# An antibody Fv against an iron-containing alcohol dehydrogenase-like domain

The target was a bacterial protein containing an Fe-containing alcohol dehydrogenase-like C-terminal domain, and the sequence used may represent only one domain of it. The site was a largely helical surface bearing both acidic and basic side chains. All structures and binding outcomes described here came from computation, and none was measured.

Target sequence: MFSIPHGVICACLLPHVMEVNVKALQRIGTLEFLSRYDEVARLLTGKPDAGATHGIDWIHDLCNALDVAPLFEFGITEAHFPEMIAGAKRASSMKGNPVELTDEELMEILRKAV

Starting Fv: VH: EVKLLESGGGLVQPGGSLKLSCAASGFDVGRYYMNWVRQAPGKGLEWIGEIERYRPSSNYTPSLKDKFIISRDNAKNTLYLQMIKVRSEDTALYYCVRKEWELDLFDSWGQGTLVTVSA VL: QAVVTQESALTTSPGETVTLTCRSSTGAVTTINYANWVQEKPDHLFTGLIGGTSNRLPGVPARFSGSLIGDKAALTITGAQTEDEAIYFCALDYGGLWVFGGGTKLTVL

Residues marked HC or LC belong to the antibody's heavy or light chain, and unmarked residues belong to the target. Numbering runs sequentially along each chain and follows no antibody scheme.

In the starting model, HC CDR-H1 and CDR-H2 met E19, D57, H60, D61 and the C-terminal residues K112 and V114. CDR-H3 lay against the helices carrying K23 and T53, while LC CDR-L1 reached R27, E104 and E108. Each round edited the reference, meaning the best design up to that point.

## The salt bridges to D61 and K23

Round 1 combined HC R31N with HC D104H, and the result was a large predicted loss of binding relative to the reference. HC R31 had formed a salt bridge with D61, and HC D104 another with K23. Neutral asparagine and mostly uncharged histidine could preserve neither, which may explain why the variant could not be placed reliably on the target. The damage could not be divided between the edits.

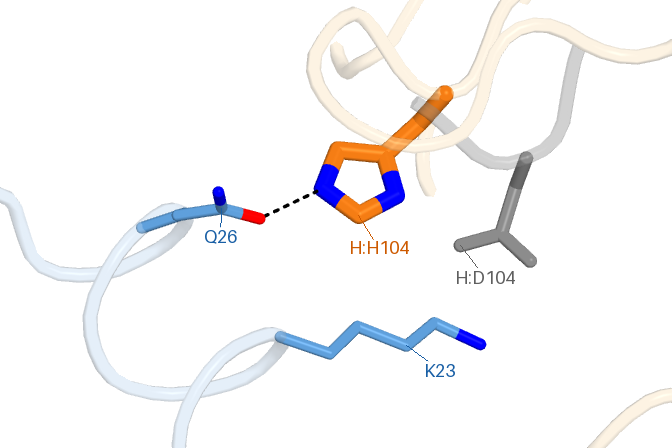
HC D104H is shown near K23 and Q26, with the old side chain in gray, the new one in orange and target residues in blue. These views use one predicted model apiece and draw its polar contacts as dashes; the discussion ignores those that don't recur across predictions.

The round 2 variant, HC R31P, was seemingly a far weaker binder when modelled with the target. No dependable binding geometry emerged. Proline removed the charge that had paired with D61 and would also restrict the CDR-H1 backbone, so either change could have been responsible.

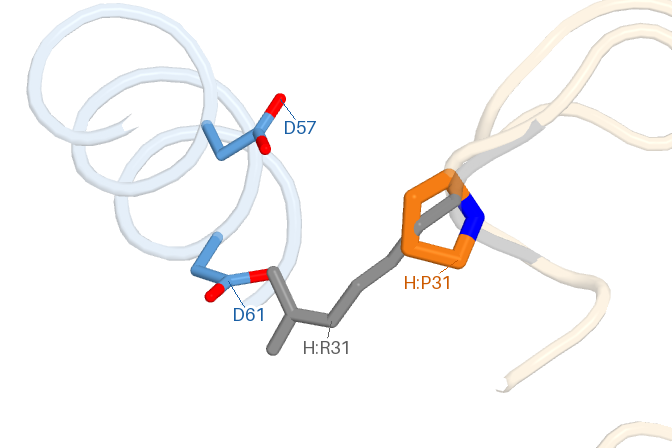
HC R31P is shown with target residues D57 and D61.

## CDR-L3 beside R111

In round 3, LC G95W appeared strongly unfavorable to predicted binding. The glycine had only grazed R111, and with tryptophan the model found no trustworthy arrangement of the complex. With so little contact to lose, the likelier problem was that the bulky indole crowded the loop or the interface.

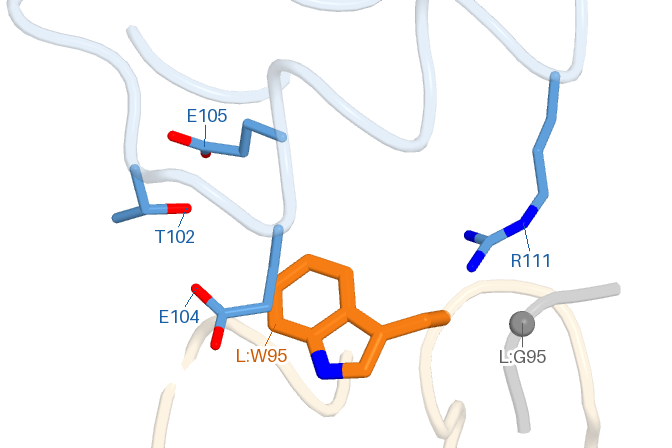
LC G95W is shown with target residues T102, E104, E105 and R111.

The computed effect of LC G96Q in round 4 was about neutral. Glutamine rested against R111, which glycine had scarcely reached. The position evidently had room for a side chain, but the added contact brought no clear benefit, and the edit was not kept.

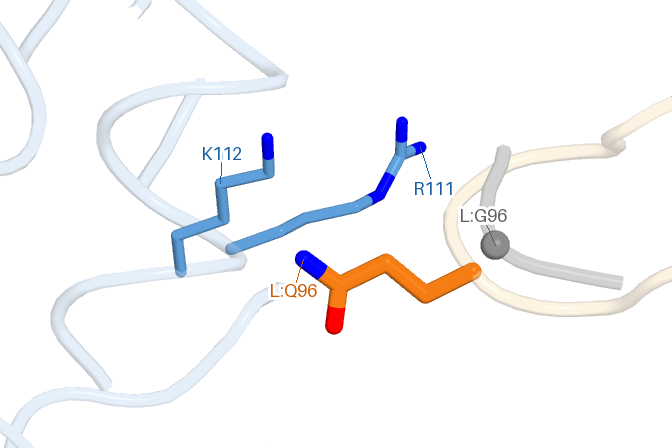
LC G96Q is shown with target residues R111 and K112.

## Contacts with the acidic side chains and Q26

Grafting HC R53L and LC I32M onto the reference in round 5 greatly loosened its predicted grip. HC R53 had formed salt bridges with E19 and D57, and LC I32 had leaned on E104. The variant's placement was too uncertain to assign new contacts. Putting leucine between acids was a plausible cause, but the methionine could also have contributed.

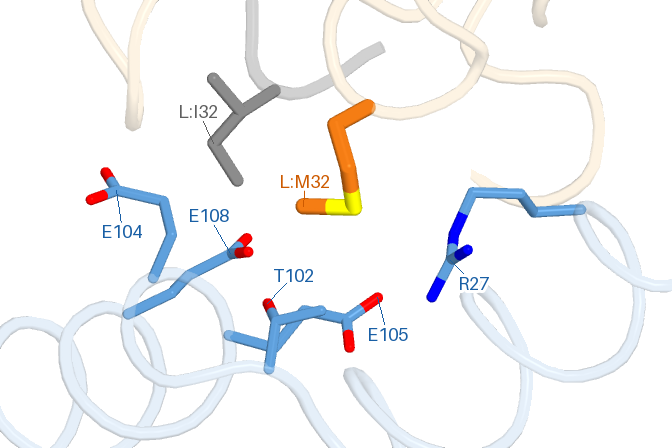
LC I32M is shown with target residues R27, T102, E104, E105 and E108.

Round 6 examined HC E102S, and predicted binding was roughly on a par with the reference. The CDR-H3 glutamate had lain against Q26 and hydrogen-bonded to Q26 and T53, whereas serine only brushed these residues and K23. Elsewhere, HC Y54 shifted its hydrogen bond and packing from D57 to D61, and HC R53 met H60. Either these adjustments compensated or the glutamate had contributed little overall. The edit was set aside.

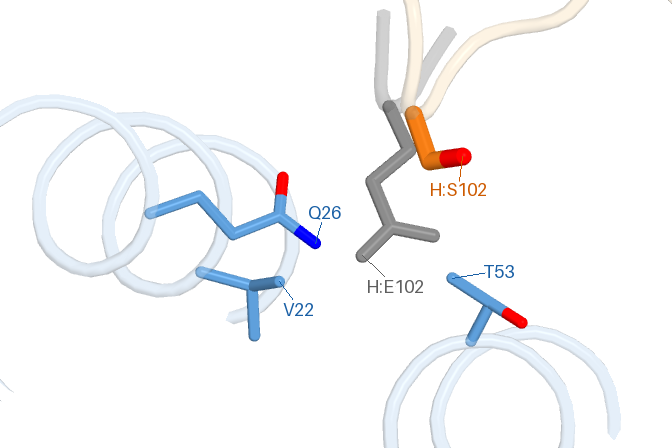
HC E102S is shown with target residues V22, Q26 and T53.

## Aromatic residues and the salt bridge to K23

Modelled in round 7, the variant carrying HC Y33F and LC Y34I seemed a much weaker binder. Each tyrosine had supplied both packing and a hydrogen bond, HC Y33 to K112 and LC Y34 to E108. Both replacements lacked the hydroxyl, and isoleucine also lacked the ring. No credible bound arrangement was found, and this round could not separate the two effects.

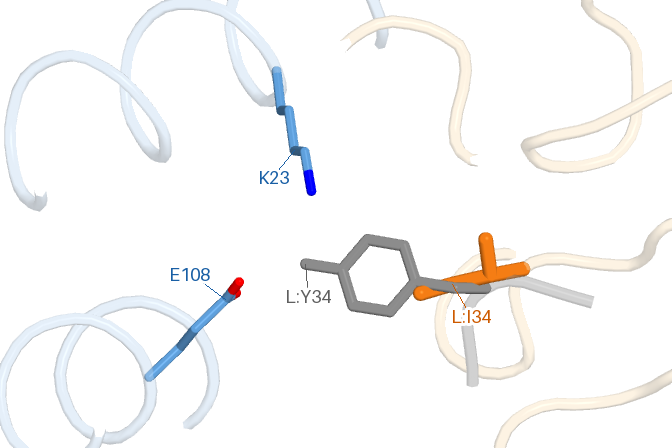
LC Y34I is shown with target residues K23 and E108.

In round 8, HC W101I seemed inconsequential for predicted binding. Tryptophan had spread across E19, V22, K23, T53 and I56, while isoleucine retained only E19 and T53. HC Y33 gained packing and a hydrogen bond with E19, and HC E102 bonded to the T53 backbone, but LC I32 and LC Y34 lost their hold on E104 and E108. The interface apparently rearranged around the smaller hydrophobe at little net cost. The starting design remained the reference.

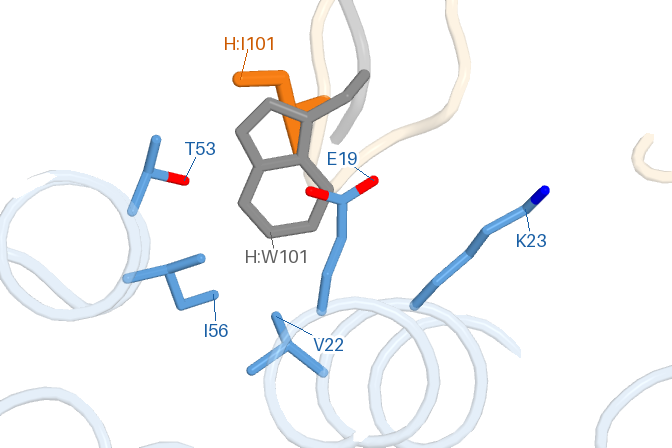
HC W101I is shown with target residues E19, V22, K23, T53 and I56.

The effect of HC D104E in round 9 was an improvement in predicted binding. Glutamate kept the salt bridge to K23 and also lay against the lysine, while HC E102 gained contact with V22. The extra methylene probably allowed a closer fit, enough to outweigh bringing the carboxylate near the like charge of E108. This variant became the reference.

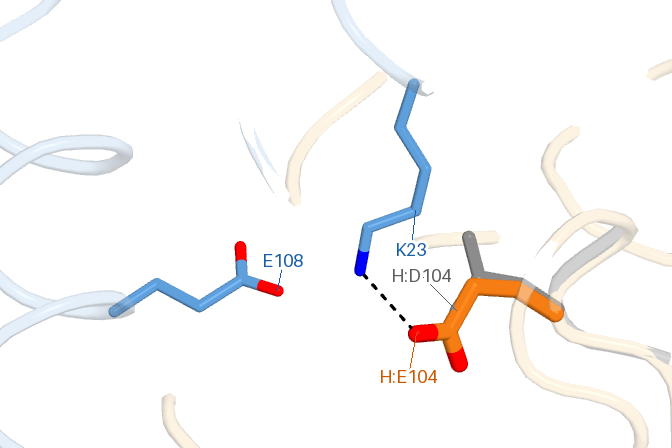
HC D104E is shown with target residues K23 and E108.

## The light chain along the C-terminal helix

Adding LC G95L in round 10 left the modelled grip essentially unchanged. Where glycine had made only a glancing contact with R111, leucine nestled against M107 and the residue formed a backbone hydrogen bond with R111. Set beside round 3, this suggested room for a moderate side chain but not for tryptophan. The edit was not retained.

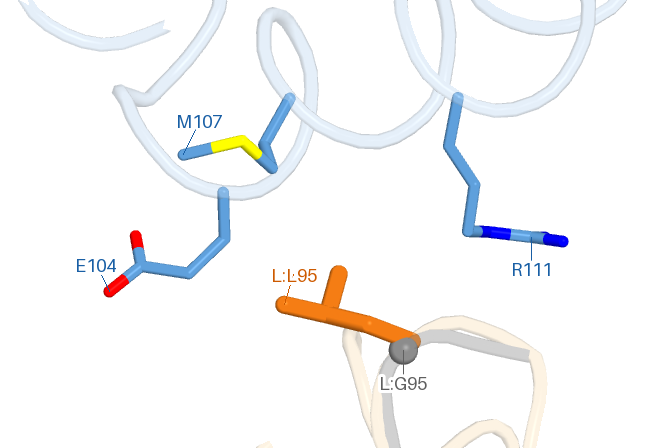
LC G95L is shown with target residues E104, M107 and R111.

Round 11 tested LC Y34N, and the result was a loss of predicted binding. In the reference, the tyrosine sat against K23 and E108 and hydrogen-bonded to E108. Asparagine made no persistent target contact, and LC I32 lost touch with E105. The amide could form hydrogen bonds in principle but was probably too short to reach.

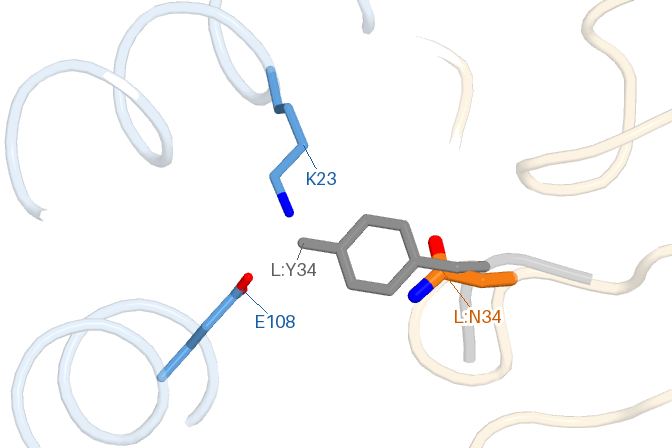
LC Y34N is shown with target residues K23 and E108.

The LC Y34S variant of round 12 was modelled as a far weaker binder. Serine likewise failed to stay in contact with the target. HC R55 also lost its hydrogen bonds to the backbone of K112 and V114, and HC E102 left V22, although HC E52 gained contact with K112. A hydroxyl alone was evidently insufficient, and the ring may have helped to seat the whole Fv.

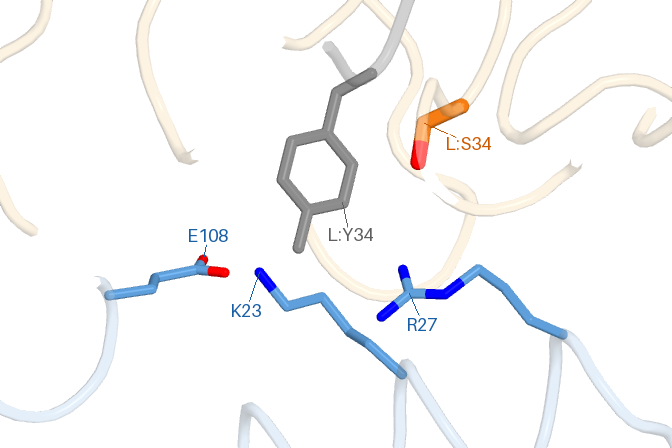
LC Y34S is shown with target residues K23, R27 and E108.

## CDR-H2 over H60

In round 13, HC Y54R appeared unfavorable to computed binding. By this stage the tyrosine's only contact was with H60. Arginine kept it and added salt bridges with D57 and D61, so the contacts did not explain the decline. One possibility was that another positive charge near HC R31 and HC R53 competed for acids that already had partners.

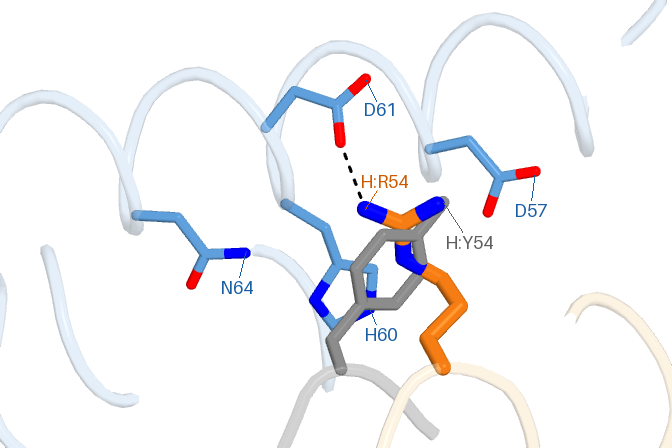
HC Y54R is shown with target residues D57, H60, D61 and N64.

Judged against the reference, HC Y54F in round 14 improved predicted binding. Phenylalanine lay against D57 as well as H60, and the residue gained a backbone hydrogen bond with N64. Without a hydroxyl to solvate or pair, the ring may have settled more snugly on the helix. The new reference carried both HC D104E and HC Y54F.

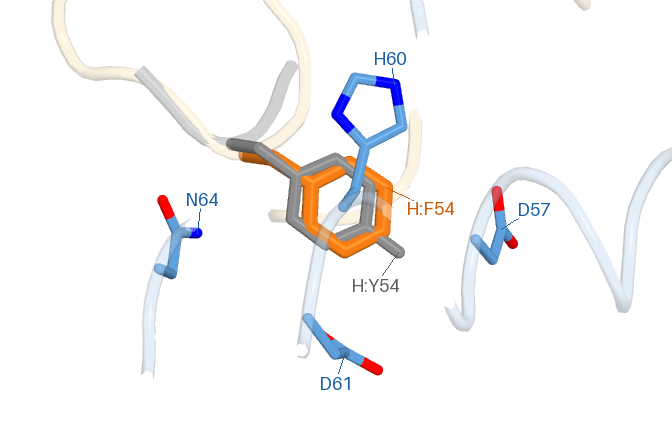
HC Y54F is shown with target residues D57, H60, D61 and N64.

## Residues facing E104, K112 and Q26

Grafting LC I32S onto the reference in round 15 sharply loosened its predicted grip. Isoleucine had rested on E104, whereas serine touched R27 instead. LC Y34 lost its hydrogen bond to E108, LC D93 came near that like-charged residue, and HC E102 lost its packing with V22 and Q26. New contacts from HC Y33 to E19 and from HC E52 to K112 did not make up the difference. The isoleucine's bulk had probably helped hold CDR-L1 in register.

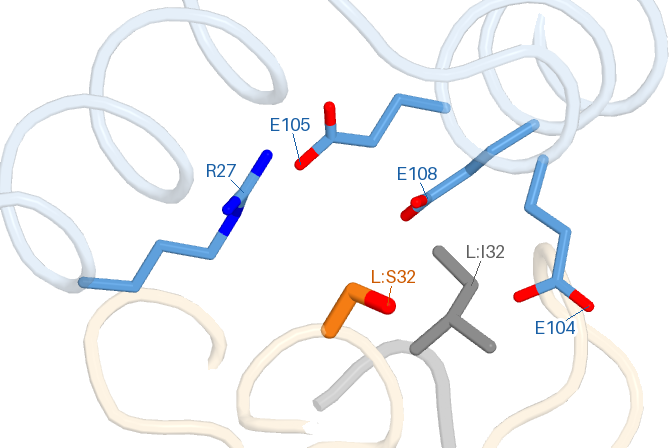
LC I32S is shown with target residues R27, E104, E105 and E108.

Round 16 paired HC Y33H with HC E102Q, and the result was a predicted gain over the reference. Histidine only skimmed K112, giving up the tyrosine's packing and hydrogen bond. Glutamine kept the glutamate's contacts with V22 and Q26, including the hydrogen bond to Q26, but lost the bond to T53. These losses did not explain the gain. Removing a charge beside nonpolar V22 may have helped, although serine at that position had brought no benefit, and neither edit was tested alone. Both were kept.

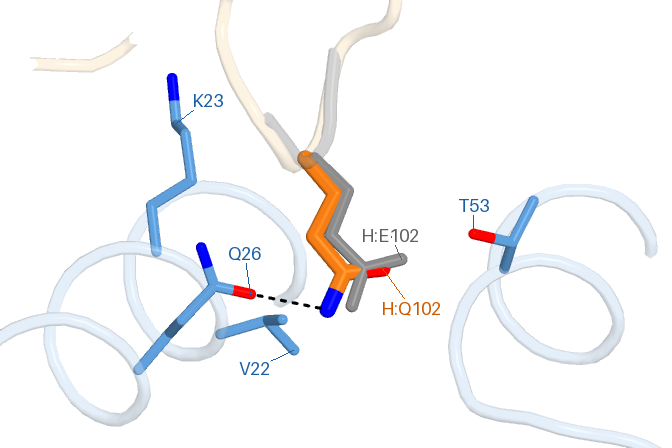
HC E102Q is shown with target residues V22, K23, Q26 and T53.

## The interface as a whole

The best design overall carried HC Y33H, HC Y54F, HC E102Q and HC D104E, with the light chain unchanged. Its interface was modelled with confidence, and it was predicted to bind far better than the starting Fv.

Final Fv: VH: EVKLLESGGGLVQPGGSLKLSCAASGFDVGRYHMNWVRQAPGKGLEWIGEIERFRPSSNYTPSLKDKFIISRDNAKNTLYLQMIKVRSEDTALYYCVRKEWQLELFDSWGQGTLVTVSA VL: QAVVTQESALTTSPGETVTLTCRSSTGAVTTINYANWVQEKPDHLFTGLIGGTSNRLPGVPARFSGSLIGDKAALTITGAQTEDEAIYFCALDYGGLWVFGGGTKLTVL

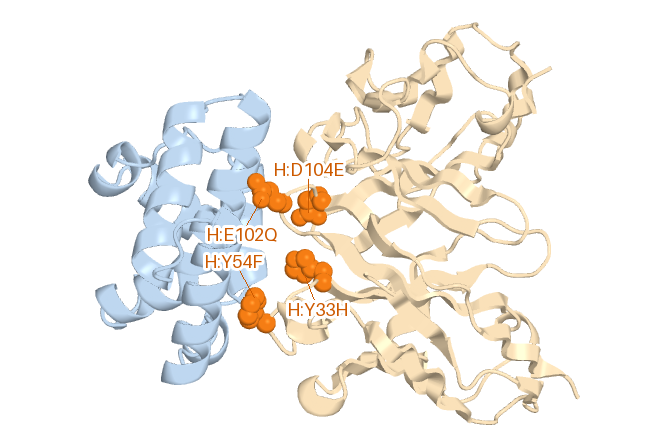
The whole final complex is shown with the target in pale blue, the binder in pale orange and the side chains that differ from the start as orange spheres.

The predictions favored arginines facing the target's acidic patch, with HC R31 pairing with D57 and D61 and HC R53 with E19 and D57, although the latter was never changed alone. HC R55, never edited, held the backbone of K112 and V114. Over H60, phenylalanine at HC 54 was preferred to tyrosine, and K23 was better served by glutamate than aspartate at HC 104. On the light chain, the models favored tyrosine at LC 34 against K23 and E108, and a bulky hydrophobic isoleucine at LC 32 against E104 and E105.

Other positions were more forgiving. HC W101 covered a broad patch, yet isoleucine fared similarly. HC 102 needed no negative charge, and glutamine there was favored together with histidine at HC 33. Moderate side chains at LC 95 and LC 96 added contacts without a predicted gain. The changes to avoid were small polar residues at LC 32 or LC 34, proline at HC 31, tryptophan at LC 95 and an extra arginine at HC 54.